A nanobody against the nucleoid-associated protein CCNA_00269

The chemical problem at this site on CCNA_00269, a nucleoid-associated protein from Caulobacter vibrioides, was that acidic side chains, greasy ones and a bare glycine loop lay close together. A binder had to cover all three without stranding polar groups away from water.

The target sequence was: MKDLGGLMKQAQAMQQKLADAQARLAETTVDGTSGGGMVTVTLMGNGELVRVLMDESLVQPGEGEVIADLIIAAHADAKKKLDAKQAQMMQDAAGPMAGLMGGLPGMKF

The starting nanobody was: EVQLVESGGGQVETGGSLRLSCQASGSMANAYLMAWFRQRPGKEREFVATIFRSNGRATYGSSVKGRFTISRDNAKSTVYLQMNSLKPEDTAVYYCYAFSRGSESWGQGTQVTVSS

Predicted starting complex, target first:
Amino acid sequence: MKDLGGLMKQAQAMQQKLADAQARLAETTVDGTSGGGMVTVTLMGNGELVRVLMDESLVQPGEGEVIADLIIAAHADAKKKLDAKQAQMMQDAAGPMAGLMGGLPGMKF
Amino acid sequence: EVQLVESGGGQVETGGSLRLSCQASGSMANAYLMAWFRQRPGKEREFVATIFRSNGRATYGSSVKGRFTISRDNAKSTVYLQMNSLKPEDTAVYYCYAFSRGSESWGQGTQVTVSS
Repeated sequence: MKDLGGLMKQAQAMQQKLADAQARLAETTVDGTSGGGMVTVTLMGNGELVRVLMDESLVQPGEGEVIADLIIAAHADAKKKLDAKQAQMMQDAAGPMAGLMGGLPGMKF
Repeated sequence: EVQLVESGGGQVETGGSLRLSCQASGSMANAYLMAWFRQRPGKEREFVATIFRSNGRATYGSSVKGRFTISRDNAKSTVYLQMNSLKPEDTAVYYCYAFSRGSESWGQGTQVTVSS
């Protein structure tokens, strides 16, 4: 016999675990790089851009387009890493409930 | 397909010279920025030199300034690294790097060994 109350408690535990993981993620940072590591972009777990570091060898007059493209590339790298952390967090939170959620329309981990 | 092909590595005695070449193709033939990096044994990869396409301006890491010269032949889509007064601490795998339009490419590397 399935215990519906036990299933609901598992769902509540999963939601709490997800909320806790999101709060921890928001307090961390993620670095992305470009230019062989000469440019570093730092995002908070909530996506906020908080730092751009650039090797002085790249800071040359007339090279603004190159510099901007390097920053964009470093941001893309950081965003990819952040998305991967968030996906892993979702997968970890859904672990006990993955089979149940796979059977429900519109819910998939 | 490989877009950056390095050549010119090898073994040389302390005080000697080598010239590395890197031929770029495809989307990197007119790269905004080309550079050389190196990875010494047991160390992380480090910056050696850069050259900008627009004005040919070159910049150098402090450990190689005055001894190494980066240059670029835009007609041949080739960047060079002239390495003079080589020291044993210059022993490393040297990598060509190119960046353009949000994309980057690395060569496979060429070994430089400087014997005592």

Numbering ran sequentially along each chain, with no antibody scheme. The site included the target's acidic Glu63, Glu65 and Asp69, its hydrophobic Met38, Leu58, Val66 and Leu70, and the loop at Gly35 and Gly36. The nanobody met it with all three CDR loops and with framework residues Phe37, Phe47 and Trp106. Every structure and binding effect here was computed, and none was measured. Each mutant was made from the running best, initially the starting design, and compared with it.

Mutant 1. With serine in place of Thr50, in CDR2, the interface was predicted to bind worse, and the starting design stayed. Threonine had packed against the target's Met38, whereas serine, a methyl group smaller, held no steady contact. The binder's Thr59 also lost its hydrogen bond to the backbone of target Ser57, so the cost may have spread beyond one methyl.

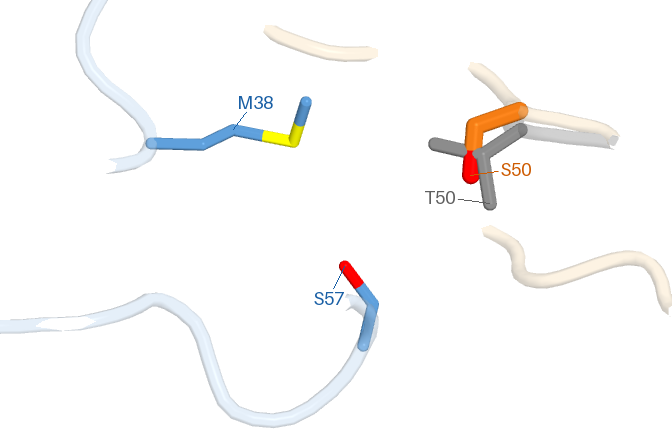
Serine in place of Thr50 near target Met38 and Ser57, with the old side chain gray, the new one orange and target residues blue. In every panel, a dashed line is a polar contact in that particular model; the text follows the consensus of the predictions, so the two can differ.

Mutant 2. Serine in place of Asn55, in CDR2, presumably made the binder superior to the running best in predicted binding. Asparagine had only grazed the target's Pro61 and Glu63. Serine hydrogen-bonded to Glu63, its short hydroxyl apparently well placed for that acid, and the binder's Phe52 gained packing on target Val66. This mutant became the running best.

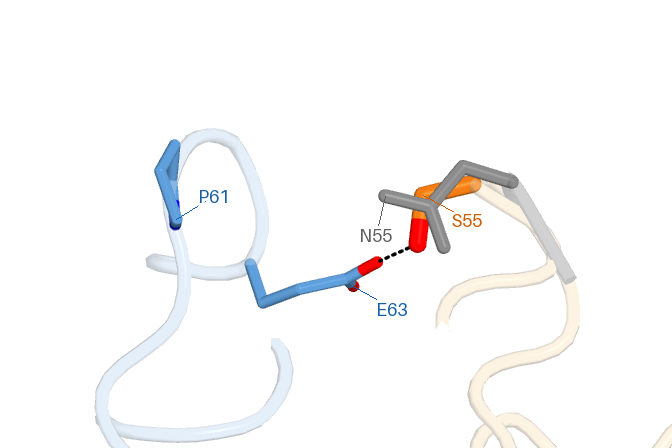
Serine in place of Asn55, with target Pro61 and Glu63.

Mutant 3. When CDR1 received methionine in place of Tyr32 and glycine in place of Leu33, predicted binding went down sharply. No reliable bound arrangement emerged, and the pair was dropped. Tyrosine had hydrogen-bonded to the target's Glu65 and Asp69 and packed on Glu65 and Val66, while leucine had brushed Leu58 and Val66. Methionine offered the acids no hydrogen-bond donor, and glycine may have loosened the loop, but their effects could not be separated.

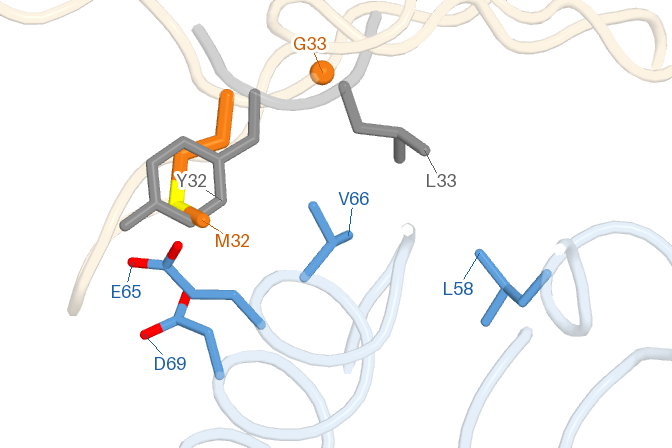
Methionine in place of Tyr32 and glycine in place of Leu33, with target Leu58, Glu65, Val66 and Asp69.

Mutant 4. Serine in place of Arg57, in CDR2, together with serine in place of Tyr97, in CDR3, came out as affinity-reducing in the prediction and was not kept. Arginine's packing on the target's Gln60 and Pro61 dwindled to a faint touch on Gln60. Tyrosine had lain against target Gly35 and hydrogen-bonded to its backbone, but serine made no lasting contact. The binder's Phe99 picked up Gly35 and let go of Asp69 and Ala73. Both serines were probably too short.

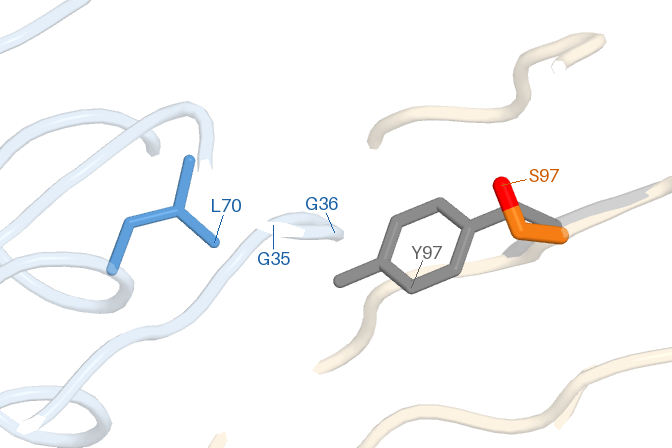
Serine in place of Tyr97, with target Gly35, Gly36 and Leu70.

Mutant 5. For arginine in place of Ser54, in CDR2, the modelled interface bound essentially no differently, and the running best stood. Both side chains made only glancing contact with the target's Glu63, so a positive charge near an acid did not guarantee a salt bridge. The binder's Tyr32 lost its hydrogen bond to target Glu65 without evident cost.

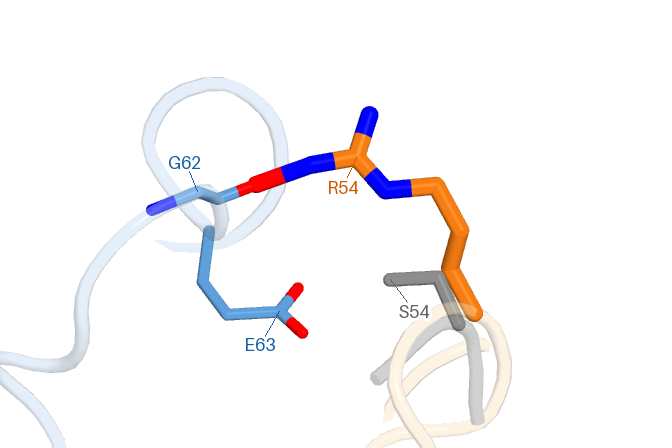
Arginine in place of Ser54, with target Gly62 and Glu63.

Mutant 6. Lysine in place of Phe99, in CDR3, left the binder inferior to the running best in computed binding, and it was discarded. The ring had covered the target's Asp69, Leu70 and Ala73. Lysine kept the first two and formed a salt bridge with Asp69, which also gained a hydrogen bond from the backbone of binder Gly102, but the Ala73 contact disappeared. The new polar bonds apparently did not repay the loss of a broad hydrophobic face against this helix.

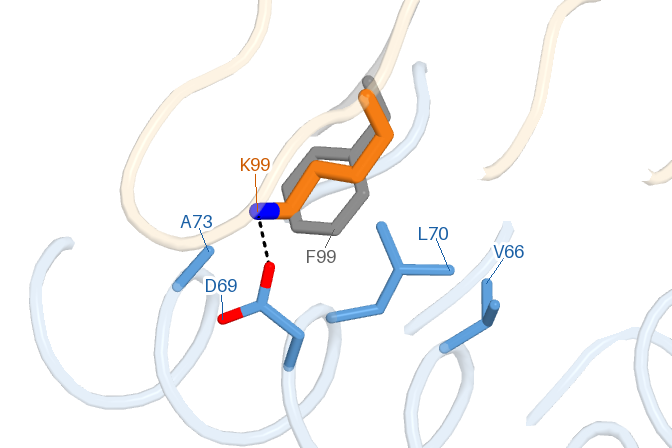
Lysine in place of Phe99, with target Val66, Asp69, Leu70 and Ala73.

Mutant 7. When CDR1 received leucine in place of Ala31 and lysine in place of Tyr32, predicted binding went up. Position 31 had no steady target contact before or after. At position 32, tyrosine's hydrogen bonds to the target's Glu65 and Asp69 became salt bridges, and packing on Val66 survived. The binder's Arg57 also gained a hydrogen bond to the backbone of target Pro61, and its Glu104 gained packing on Ser34. Charge pairing was a plausible explanation, although neither mutation was tested alone. Both were carried forward in the new running best.

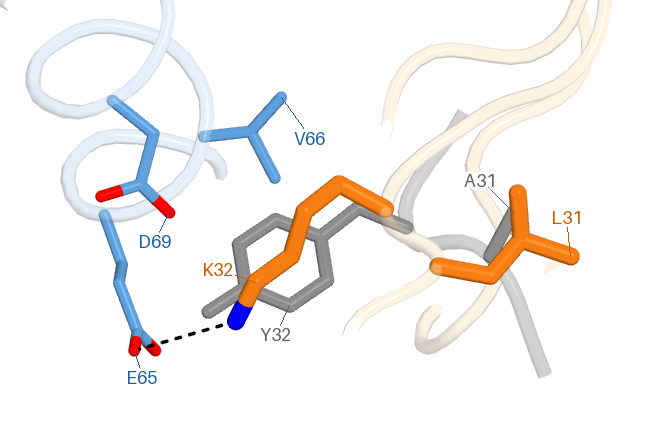
Lysine in place of Tyr32 and leucine in place of Ala31, with target Glu65, Val66 and Asp69.

Mutant 8. The computed verdict on valine in place of Ser55, in CDR2, was affinity-reducing, so serine stayed. Lacking a hydroxyl, valine lost the hydrogen bond to the target's Glu63, although the binder's Ser54 took up that partner. Farther away, the binder's Arg101 lost its salt bridges to target Glu65 and Asp69, so the penalty may not have been purely local.

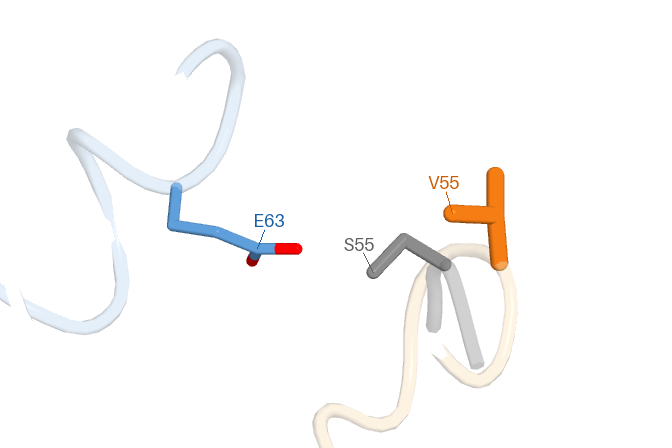
Valine in place of Ser55, with target Glu63.

Mutant 9. With leucine in place of Glu104, in CDR3, the interface was expected to bind far worse, and the mutation was dropped. Glutamate had packed on the target's Ser34 and hydrogen-bonded to the backbone of Gly35 and Gly36. With leucine, no trustworthy complex was found. A glycine loop exposes backbone NH groups, which a carboxylate can satisfy and a hydrocarbon cannot, and that probably explained the loss.

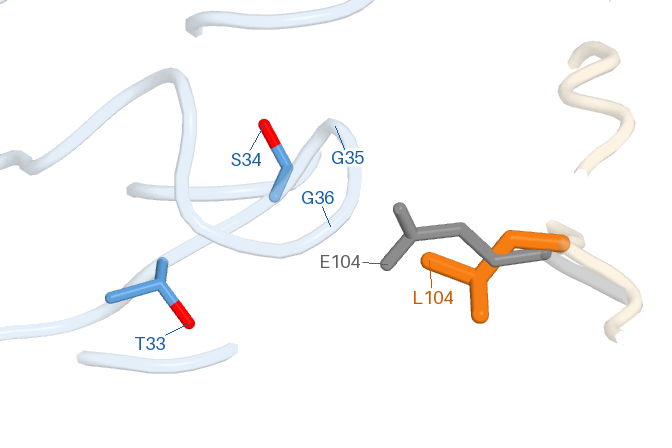
Leucine in place of Glu104, laid onto the earlier design's pose, with target Thr33, Ser34, Gly35 and Gly36.

Mutant 10. Valine in place of Phe52, in CDR2, with valine in place of Arg101, in CDR3, made the binder far inferior in predicted binding, and neither was kept. Phenylalanine had spanned the target's Leu58, Gln60, Glu63 and Val66, whereas valine reached only Glu63. Position 101 still packed on target Asp69 but lost both salt bridges. The binder's Thr59 also lost its backbone hydrogen bond to target Ser57. Lost packing and lost charge could both have contributed.

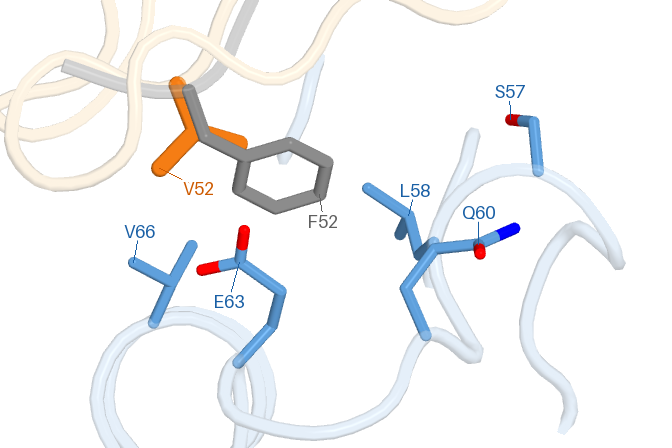
Valine in place of Phe52, with target Ser57, Leu58, Gln60, Glu63 and Val66.

Mutant 11. When CDR2 received methionine in place of Ser55 and serine in place of Thr59, modelled binding went down, and the pair was set aside. Methionine merely skimmed the target's Glu63, and the binder's Arg101 lost its salt bridge to Asp69. Serine at 59 preserved the contacts with target Ser57 and traded packing on Gln60 for a hydrogen bond. Given mutant 8, position 55 seemed the likelier cause, though this remained an inference.

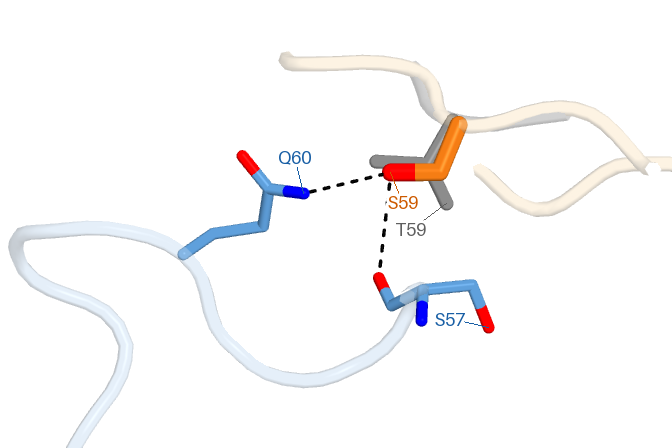
Serine in place of Thr59, with target Ser57 and Gln60.

Mutant 12. Glycine in place of Phe52 and valine in place of Thr59, both in CDR2, were together predicted to be strongly affinity-reducing. They gave no dependable pose and were abandoned. Glycine removed the ring that had lain across the target's Leu58 and Val66. Valine kept threonine's shape but lacked the hydroxyl that had presumably bonded to the backbone of target Ser57. Either loss could have unseated the loop.

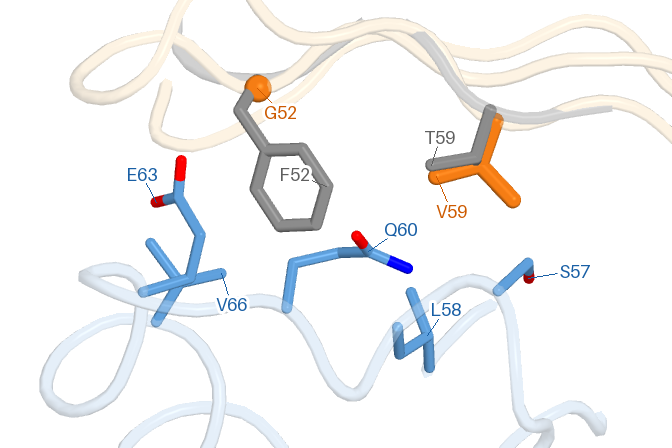
Glycine in place of Phe52 and valine in place of Thr59, laid onto the earlier design's pose, with target Ser57, Leu58, Gln60, Glu63 and Val66.

Mutant 13. For valine in place of Arg57, in CDR2, plus threonine in place of Glu104, in CDR3, the computed interface bound worse, and the running best stood. Valine still packed on the target's Gln60 but lost the hydrogen bond to the Pro61 backbone. Threonine retained none of glutamate's contacts with target Ser34, Gly35 and Gly36. Both positions seemed to need reach as well as polarity.

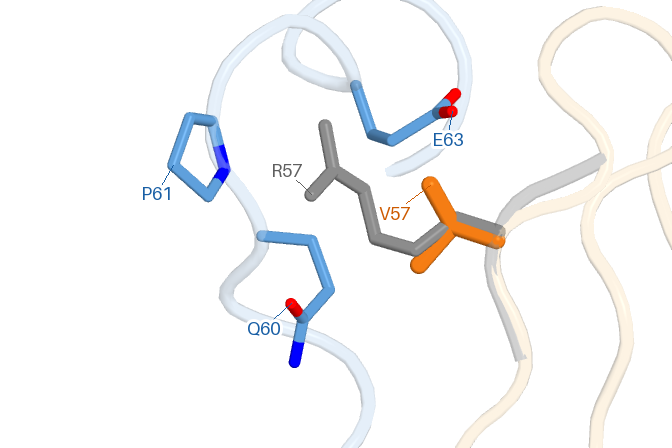
Valine in place of Arg57, with target Gln60, Pro61 and Glu63.

Mutant 14. Isoleucine in place of Ser55, in CDR2, with isoleucine in place of Arg101, in CDR3, left the binder inferior in predicted binding and was not adopted. Position 55 now hardly met the target's Glu63, though the binder's Ser54 again supplied a hydrogen bond. Position 101 packed on target Asp69 without bridging to it or to Glu65. Hydrocarbon was probably a poor substitute for donors facing these acids.

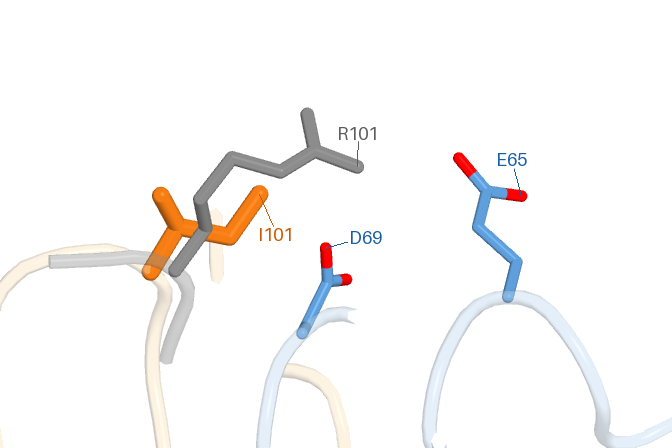
Isoleucine in place of Arg101, with target Glu65 and Asp69.

Mutant 15. When CDR3 received serine in place of Tyr97 and tryptophan in place of Arg101, expected binding fell steeply, and both were dropped. Serine again lost the target's Gly35, while tryptophan packed on Asp69 and Ile72 but formed no salt bridges. The binder's Phe99 left target Asp69, Leu70 and Ala73 for Gly35 and Gly36. This echoed mutant 4, suggesting that Tyr97 also helped hold Phe99 on the helix.

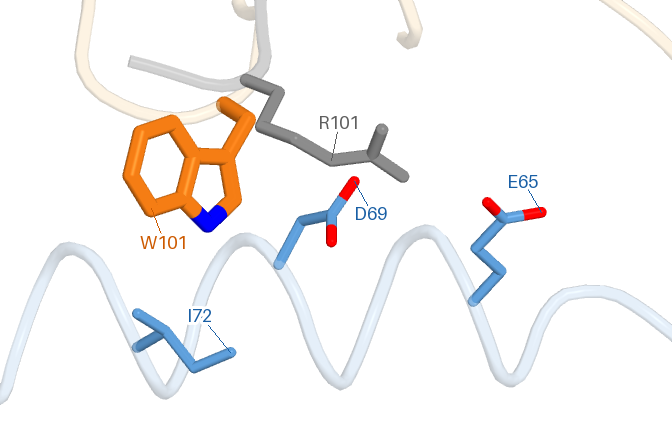
Tryptophan in place of Arg101, with target Glu65, Asp69 and Ile72.

Mutant 16. Proline in place of Phe52, in CDR2, with leucine in place of Arg101, in CDR3, was computed to be strongly affinity-reducing and was discarded. No convincing complex remained to inspect. The pair removed both the ring over the target's Leu58 and Val66 and the charge facing Glu65 and Asp69, and proline may also have distorted the backbone.

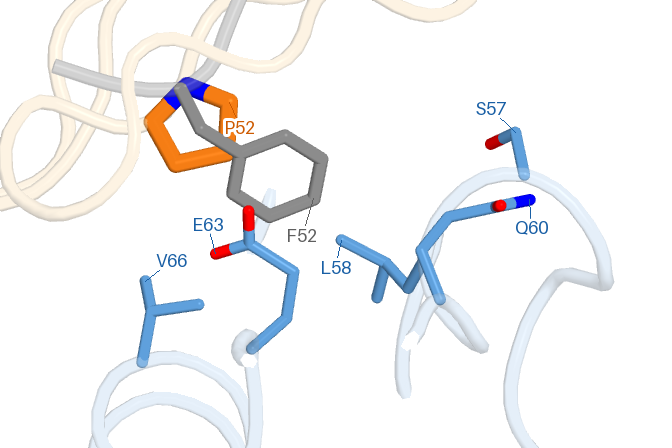
Proline in place of Phe52, with target Ser57, Leu58, Gln60, Glu63 and Val66.

Mutant 17. With phenylalanine in place of Leu33, in CDR1, the interface was predicted to bind about the same, so leucine stayed. The larger ring packed on the target's Leu58, Val66 and Leu70, which leucine had only brushed. The contacts did not explain why this brought no gain.

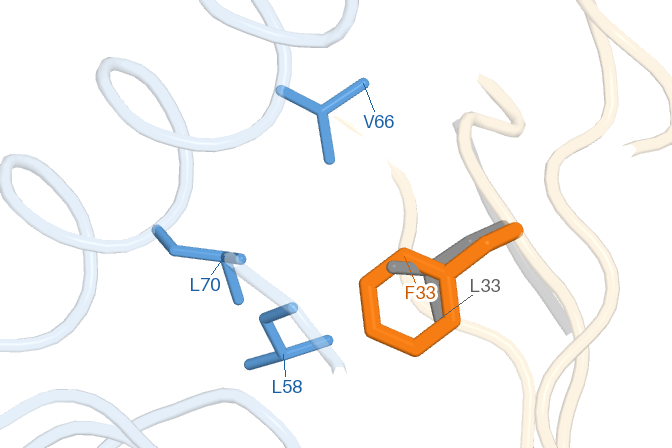
Phenylalanine in place of Leu33, with target Leu58, Val66 and Leu70.

The overall best was mutant 7, carrying leucine in place of Ala31, lysine in place of Tyr32 and serine in place of Asn55. It was predicted to bind far better than the starting design, with moderate confidence in the modelled interface.

Its sequence was: EVQLVESGGGQVETGGSLRLSCQASGSMANLKLMAWFRQRPGKEREFVATIFRSSGRATYGSSVKGRFTISRDNAKSTVYLQMNSLKPEDTAVYYCYAFSRGSESWGQGTQVTVSS

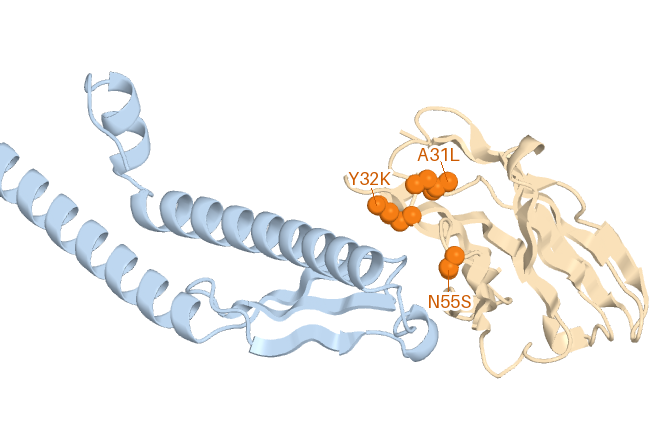
The whole final complex, with the target pale blue, the binder pale orange and the side chains that differ from the start as orange spheres.

What, then, did this target want? At its acids, the predictions favored positive charges that actually reached Glu65 and Asp69, supplied by the binder's Lys32 and Arg101, and a small hydroxyl at binder position 55 for Glu63. On its hydrophobic patches, they favored aromatic rings: the binder's Phe52 over Leu58 and Val66, and Phe99 over Leu70 and Ala73. Framework Phe37 and Phe47 covered target Met38, and Trp106 met Gly36, though these three were never varied. For its exposed backbone, the predictions favored polar side chains of suitable reach, with the binder's Tyr97 and Glu104 at the glycine loop, Arg57 at Pro61 and Thr59 at Ser57.

The predictions argued against hydrophobic replacements at binder positions 55, 101 and 104, against shrinking positions 50, 52, 57 and 97, and against trading Phe99 for a charge. The evidence for 52, 57, 59, 97 and 101 came only from paired mutations and was therefore less certain. Extra charge at 54 or extra bulk at 33 brought no predicted benefit.